The starting design is a 65-residue minibinder that lays two helices against a death domain-containing protein from the sponge Amphimedon queenslandica, meeting mostly its loops.

Target: DISEKKSCWLKDFCCCNLSAPTSNLLPDVLDERHASVILKAIKDLVVELEEFGIHLGLSNAIIQEIKVNAPHEIRTRRKDIIIAWLETGTATRSALISALEDVERFDIATKVKGLPAV

Starting binder: SREEIIREIERIADDIRYLMRGMRREVRRLRRRGKRREAKEVGKFYLDSIYDNKMEIYELLRLLQ

Structure prediction before any mutation:
Amino acid sequence: DISEKKSCWLKDFCCCNLSAPTSNLLPDVLDERHASVILKAIKDLVVELEEFGIHLGLSNAIIQEIKVNAPHEIRTRRKDIIIAWLETGTATRSALISALEDVERFDIATKVKGLPAV
Amino acid sequence: SREEIIREIERIADDIRYLMRGMRREVRRLRRRGKRREAKEVGKFYLDSIYDNKMEIYELLRLLQ
Repeated sequence: DISEKKSCWLKDFCCCNLSAPTSNLLPDVLDERHASVILKAIKDLVVELEEFGIHLGLSNAIIQEIKVNAPHEIRTRRKDIIIAWLETGTATRSALISALEDVERFDIATKVKGLPAV
Repeated sequence: SREEIIREIERIADDIRYLMRGMRREVRRLRRRGKRREAKEVGKFYLDSIYDNKMEIYELLRLLQ
């Protein structure tokens, strides 16, 4: 009753039998405890940062307030965006990855997929 | 492990190279459009980010001593 397609024998193991989920990665639900790890992952967002915040779901009003409060400090802007997002209570790992992909930072999105649990 | 530290240093060095290319591209774009103040601001943001990456490398090098 086991059905295997020819493509599976090309050294592509049927990972569904050998895959054991490992829970050493960031959980789906994110909160303030994860701020440090997220900030380290996005430390290279510069010109993409505002659009990234919009894709996380922050309003333009919040983004502009952050810019006014941190007019010359990119580190503070990144921090304030992440904190504001985490405080919404709706932050998820998948939303973070999606926002990074939306600003075409697939390199950073890949880093996030591999981040360890806190 | 020592190998993991070296690999991380290499990743950060790549990030610095990416940031330097981004800085050149975006500052040049803004200057061509006559936006000199914005170009200076963007350049500073990139340099700050590069500096932070450099400091991470120094910290990792201490672990290899």

The binder's first helix faces target K43, D44, V47, R105 and K111. Its second runs along target K43 to V47 and H72 to R78. All structures and outcomes here are computed, and none has been confirmed by experiment. Each trial makes substitutions in the binder and is compared with the baseline, the best design so far.

Problem: Binder D14, on the first helix, has no steady target contact. What happens to predicted binding with D14N?

Solution: Very little. N14 makes no steady contact either, so this charge probably matters little to the interface.

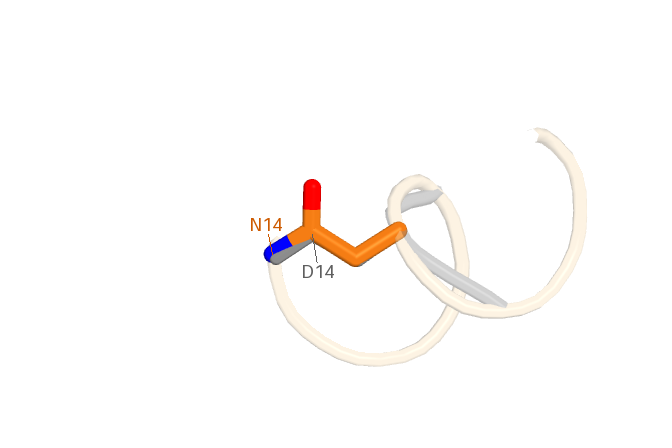
D14N, with no target residue close enough to draw; close-ups show the old side chain in gray, the new one in orange and target residues in blue. Only one of the repeated predictions is pictured each time, with dashes for its possible hydrogen bonds; the description keeps to bonds found in a majority of the models.

Problem: Binder L19 rests against target D44, while F45, on the second helix, nestles against target H72, E73, I74 and R77. Would L19Q/F45H disrupt predicted binding?

Solution: Yes, severely, and no reliable bound arrangement emerges. Both substitutions trade a hydrophobic side chain for a polar one, which may weaken packing, but their effects cannot be separated.

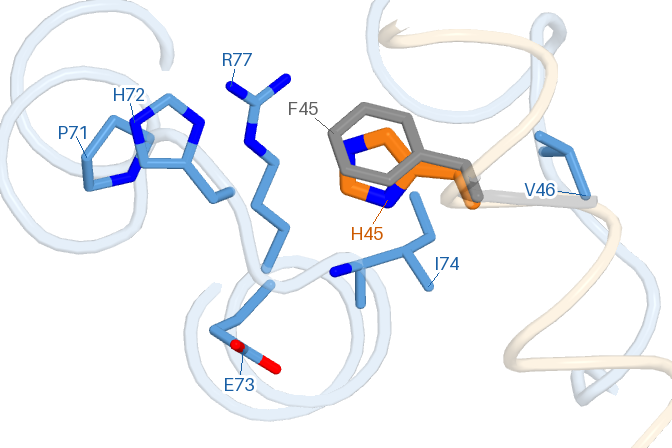
F45H overlaid on the baseline's pose, with target H72, E73, I74 and R77.

Problem: Binder E26 leans on target V47, and E56 on target K43. Does predicted binding get worse or better with E26R/E56D?

Solution: Much worse, most likely, and the binder's placement becomes uncertain. One substitution reverses a charge and the other shortens an acid's reach. Either could be responsible.

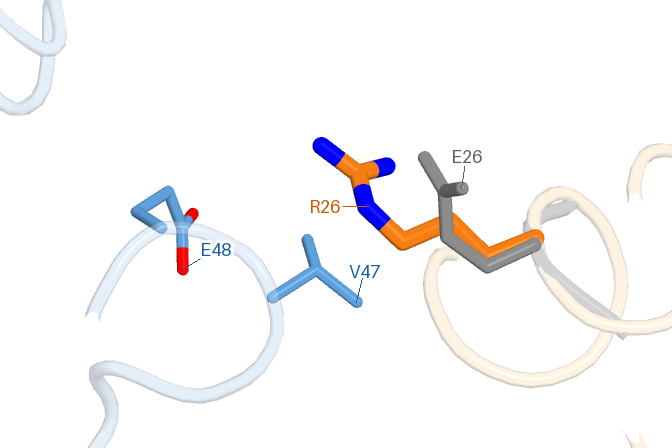
E26R overlaid on the baseline's pose, with target V47 and E48.

Problem: Binder F45 spreads its ring across target H72 to I74 and R77. How does F45I compare with the baseline in predicted affinity?

Solution: It falls far short, with no dependable docking. Isoleucine is hydrophobic too, so that property alone seems insufficient. A side chain branched near the backbone probably cannot cover the same surface as a flat ring.

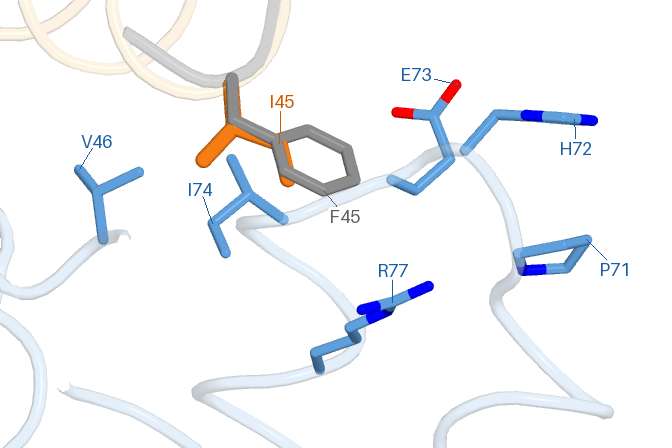
F45I overlaid on the baseline's pose, with target H72, E73, I74 and R77.

Problem: Next to binder F45 and its patch, D48 rests on target R75 but lies close to the like-charged target E73. Would F45L/D48Q be expected to beat the baseline?

Solution: Probably not; they come out even. The binder shifts, and L45 keeps only H72 and I74. Q48 packs against I74 and hydrogen-bonds to the backbone of H72 and I74. Binder E41 gains a hydrogen bond to H72, while binder K44 loses its own and D52 stops packing against R75. Gains and losses may cancel.

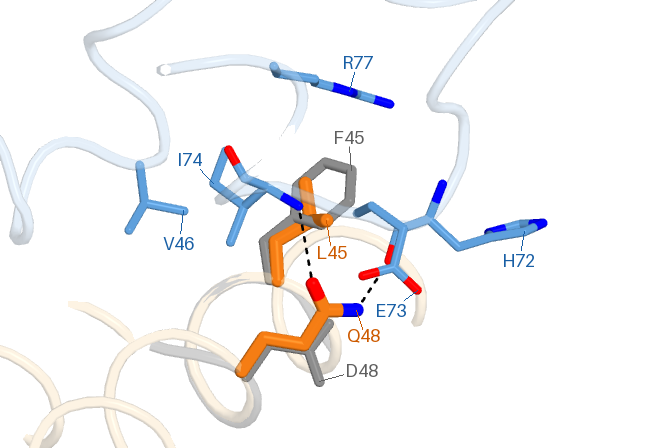
F45L/D48Q with target H72, E73, I74 and R77.

Problem: Binder Y46 covers target V46 and V47. Would Y46I be an upgrade for predicted binding?

Solution: No, a steep downgrade, leaving no trustworthy model of the complex. The two valines offer a hydrophobic surface that the smaller isoleucine presumably cannot span as tyrosine does.

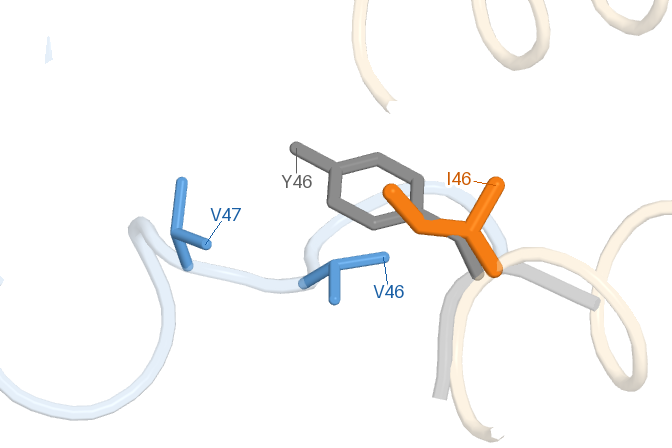
Y46I overlaid on the baseline's pose, with target V46 and V47.

Problem: Binder D15 forms salt bridges with target K43 and K111 but sits near the acidic target D44. Binder K44 hydrogen-bonds to the backbone of target H72. What does D15S/K44R do to predicted binding?

Solution: It improves, and this becomes the baseline. S15 hydrogen-bonds to D44, R44 only grazes H72, and binder E56 gains a salt bridge with K43. Replacing a repulsion with a hydrogen bond may outweigh the lost bridges, though neither substitution is tested alone.

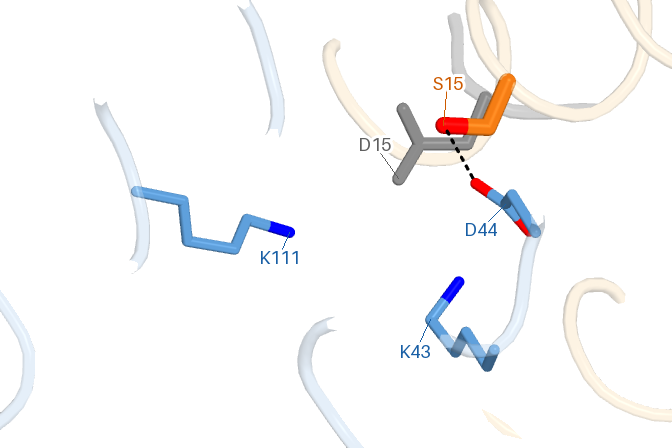
D15S with target K43, D44 and K111.

Problem: Binder E26 still touches target V47, and F45 still covers target H72 to I74 and R77. Is E26R/F45L predicted to disrupt binding?

Solution: Yes, badly. R26 keeps V47, but L45 loses E73 and the binder shifts. Binder D48 moves from R75 to I74, and binder N53 loses its hydrogen bond to target D44. The smaller leucine may unsettle the helix's fit, but R26 could contribute too.

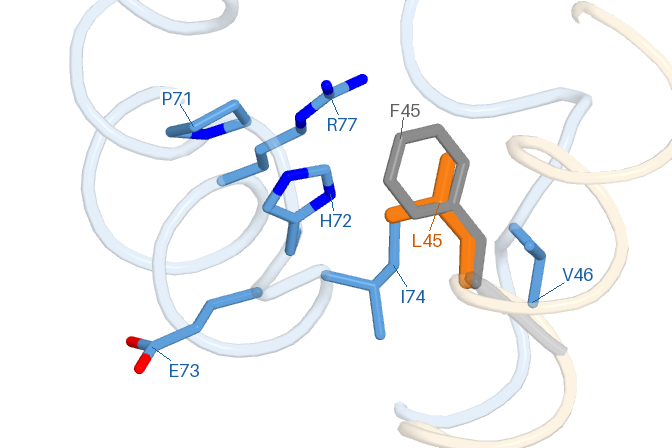
F45L with target H72, E73, I74 and R77.

Problem: Binder E56 now both packs against target K43 and forms a salt bridge with it. Is binding expected to be worse or better with E56N?

Solution: Far worse, most likely, with no clear placement on the target. Asparagine is shorter and neutral, so this position seems to need glutamate's reach, its charge or both.

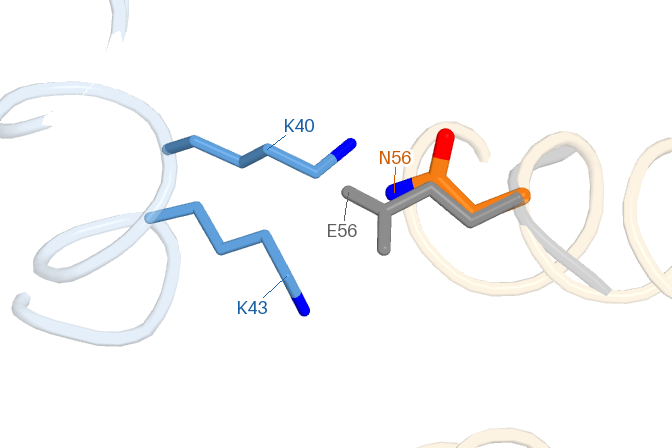
E56N overlaid on the baseline's pose, with target K40 and K43.

Problem: Binder R11 has no steady partner, and D48 lies against target R75, near the acidic E73. How does the predicted affinity of R11E/D48Q compare with the baseline's?

Solution: It comes out ahead and is carried forward. E11 just brushes target K111. Q48 again packs against I74 and hydrogen-bonds to the backbone of H72 and I74, while binder D52 stops packing against R75. A neutral amide can donate hydrogen bonds without repelling E73, a plausible explanation, although E11 may also help.

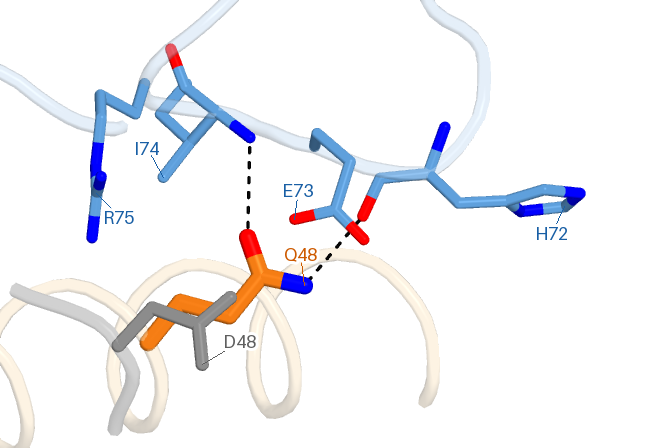
D48Q with target H72, E73, I74 and R75.

Problem: Binder F45 and Q48 now both grip the target loop around H72, one by packing and the other also through backbone hydrogen bonds. Would F45L/Q48E beat the baseline in predicted binding?

Solution: Probably not; it falls well short. L45 loses E73 and R77, and binder E56 stops packing against K43. E48 hydrogen-bonds to the backbone of I74 and R75 and touches I74, but also presses against E73. Reduced packing and renewed repulsion could both be costly.

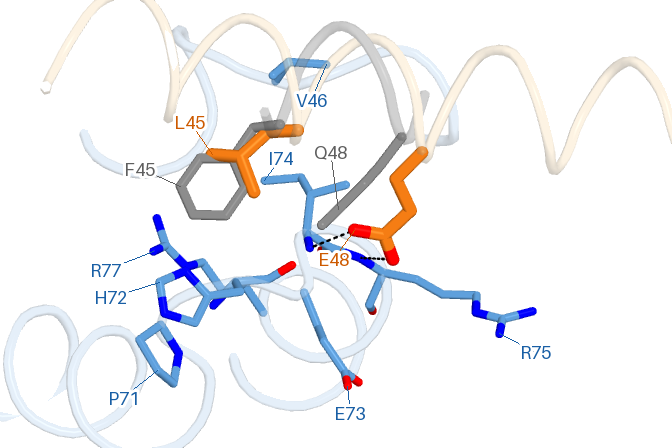
F45L/Q48E with target H72, E73, I74, R75 and R77.

Problem: Binder E26 lies against target V47. Would E26R on its own be a predicted upgrade?

Solution: No, a downgrade. R26 still touches V47, so the contacts do not explain the loss. It does suggest that E26R contributes to the declines in both earlier pairs containing it.

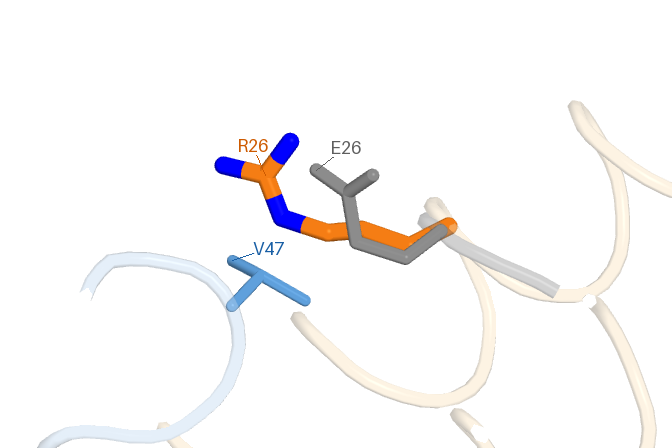
E26R with target V47.

Problem: Binder R44 makes only glancing contact with target H72. What happens to predicted binding with R44E?

Solution: It is roughly unchanged, and the baseline keeps R44. E44 has no steady contact. Tolerance of a charge reversal here hints that S15 drives the earlier D15S/K44R gain.

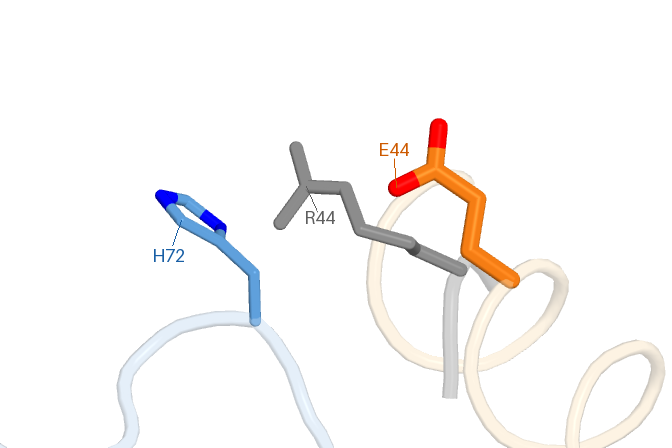
R44E with target H72.

Problem: Binder E11 skims target K111, and Y18 rests on target R105. Would E11N/Y18F disrupt predicted binding?

Solution: No, it looks undisturbed, and the baseline stays. Neither new residue holds a steady contact, so both old contacts seem dispensable. That also points toward Q48 as the more useful half of R11E/D48Q.

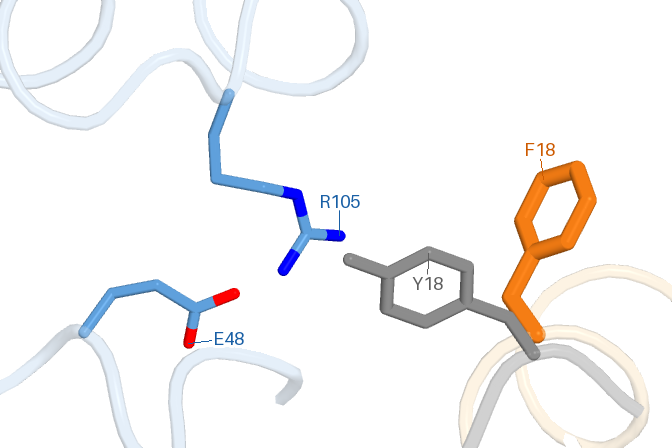
Y18F with target E48 and R105.

Problem: Binder S49, on the second helix, hydrogen-bonds to target R78. Does predicted binding get worse or better with S49T?

Solution: Better, most likely, and T49 joins the baseline. Threonine keeps the hydrogen bond and also packs against target V46. Its extra methyl group probably adds hydrophobic contact while the hydroxyl goes on doing the same job.

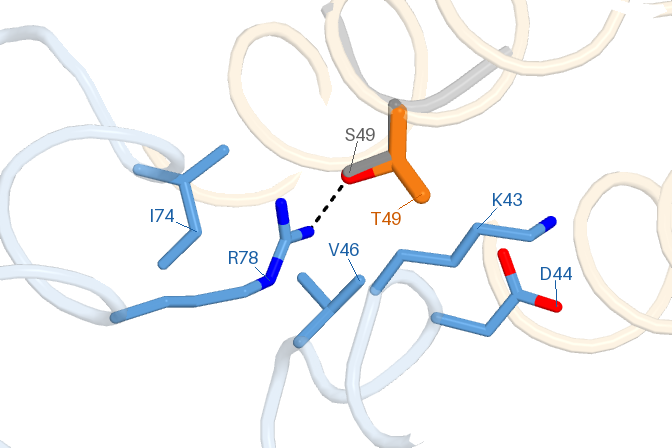
S49T with target K43, D44, V46, I74 and R78.

Problem: Binder S15 hydrogen-bonds to target D44, and F45 lies across target H72 to I74 and R77. How does S15Y/F45L compare with the baseline in predicted affinity?

Solution: It trails by a wide margin, and no convincing complex forms in the model. Tyrosine may crowd the space beside D44 while leucine underfills the phenylalanine's site, but their shares are unknown.

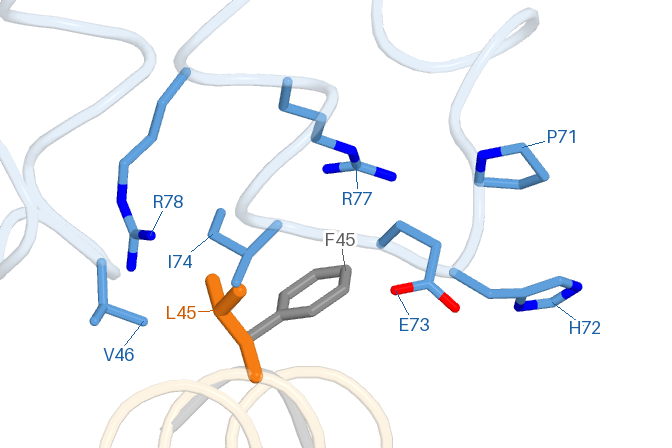
F45L overlaid on the baseline's pose, with target H72, E73, I74 and R77.

The best design overall carries R11E/D15S/K44R/D48Q/S49T. It has a confidently modelled interface and is predicted to bind far better than the starting design.

Final binder: SREEIIREIEEIADSIRYLMRGMRREVRRLRRRGKRREAKEVGRFYLQTIYDNKMEIYELLRLLQ

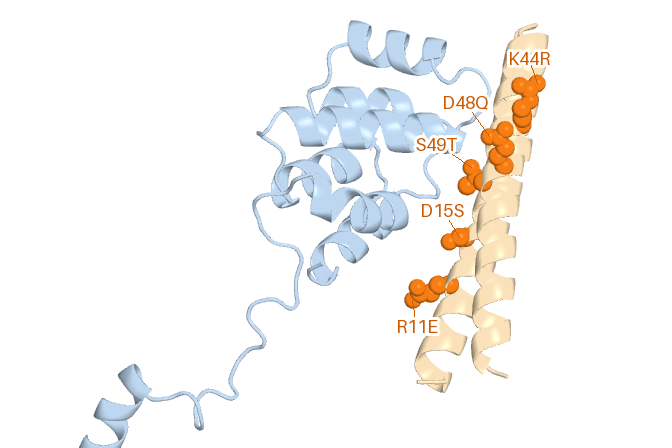
The final complex, with the target in pale blue, the binder in pale orange and the substituted side chains as orange spheres.

The predictions favor a binder whose second helix carries two aromatic anchors: F45 against target H72 to I74 and R77, and Y46 over target V46 and V47. Isoleucine serves poorly at either position, and leucine at 45 breaks even only when paired with D48Q. On the same helix, they favor T49, which bonds to target R78 while touching V46, and a long, acidic E56 for target K43.

Where the target presents an acid, neutral hydrogen-bond donors appear to suit it: a small S15 beside target D44, and Q48 along the backbone near target E73. The evidence for both comes from paired substitutions. Binder positions 11, 14, 18 and 44 tolerate the changes tried. The predictions argue for avoiding acids at binder positions 15 and 48, arginine at 26, a shorter side chain at 56 and the loss of either aromatic anchor.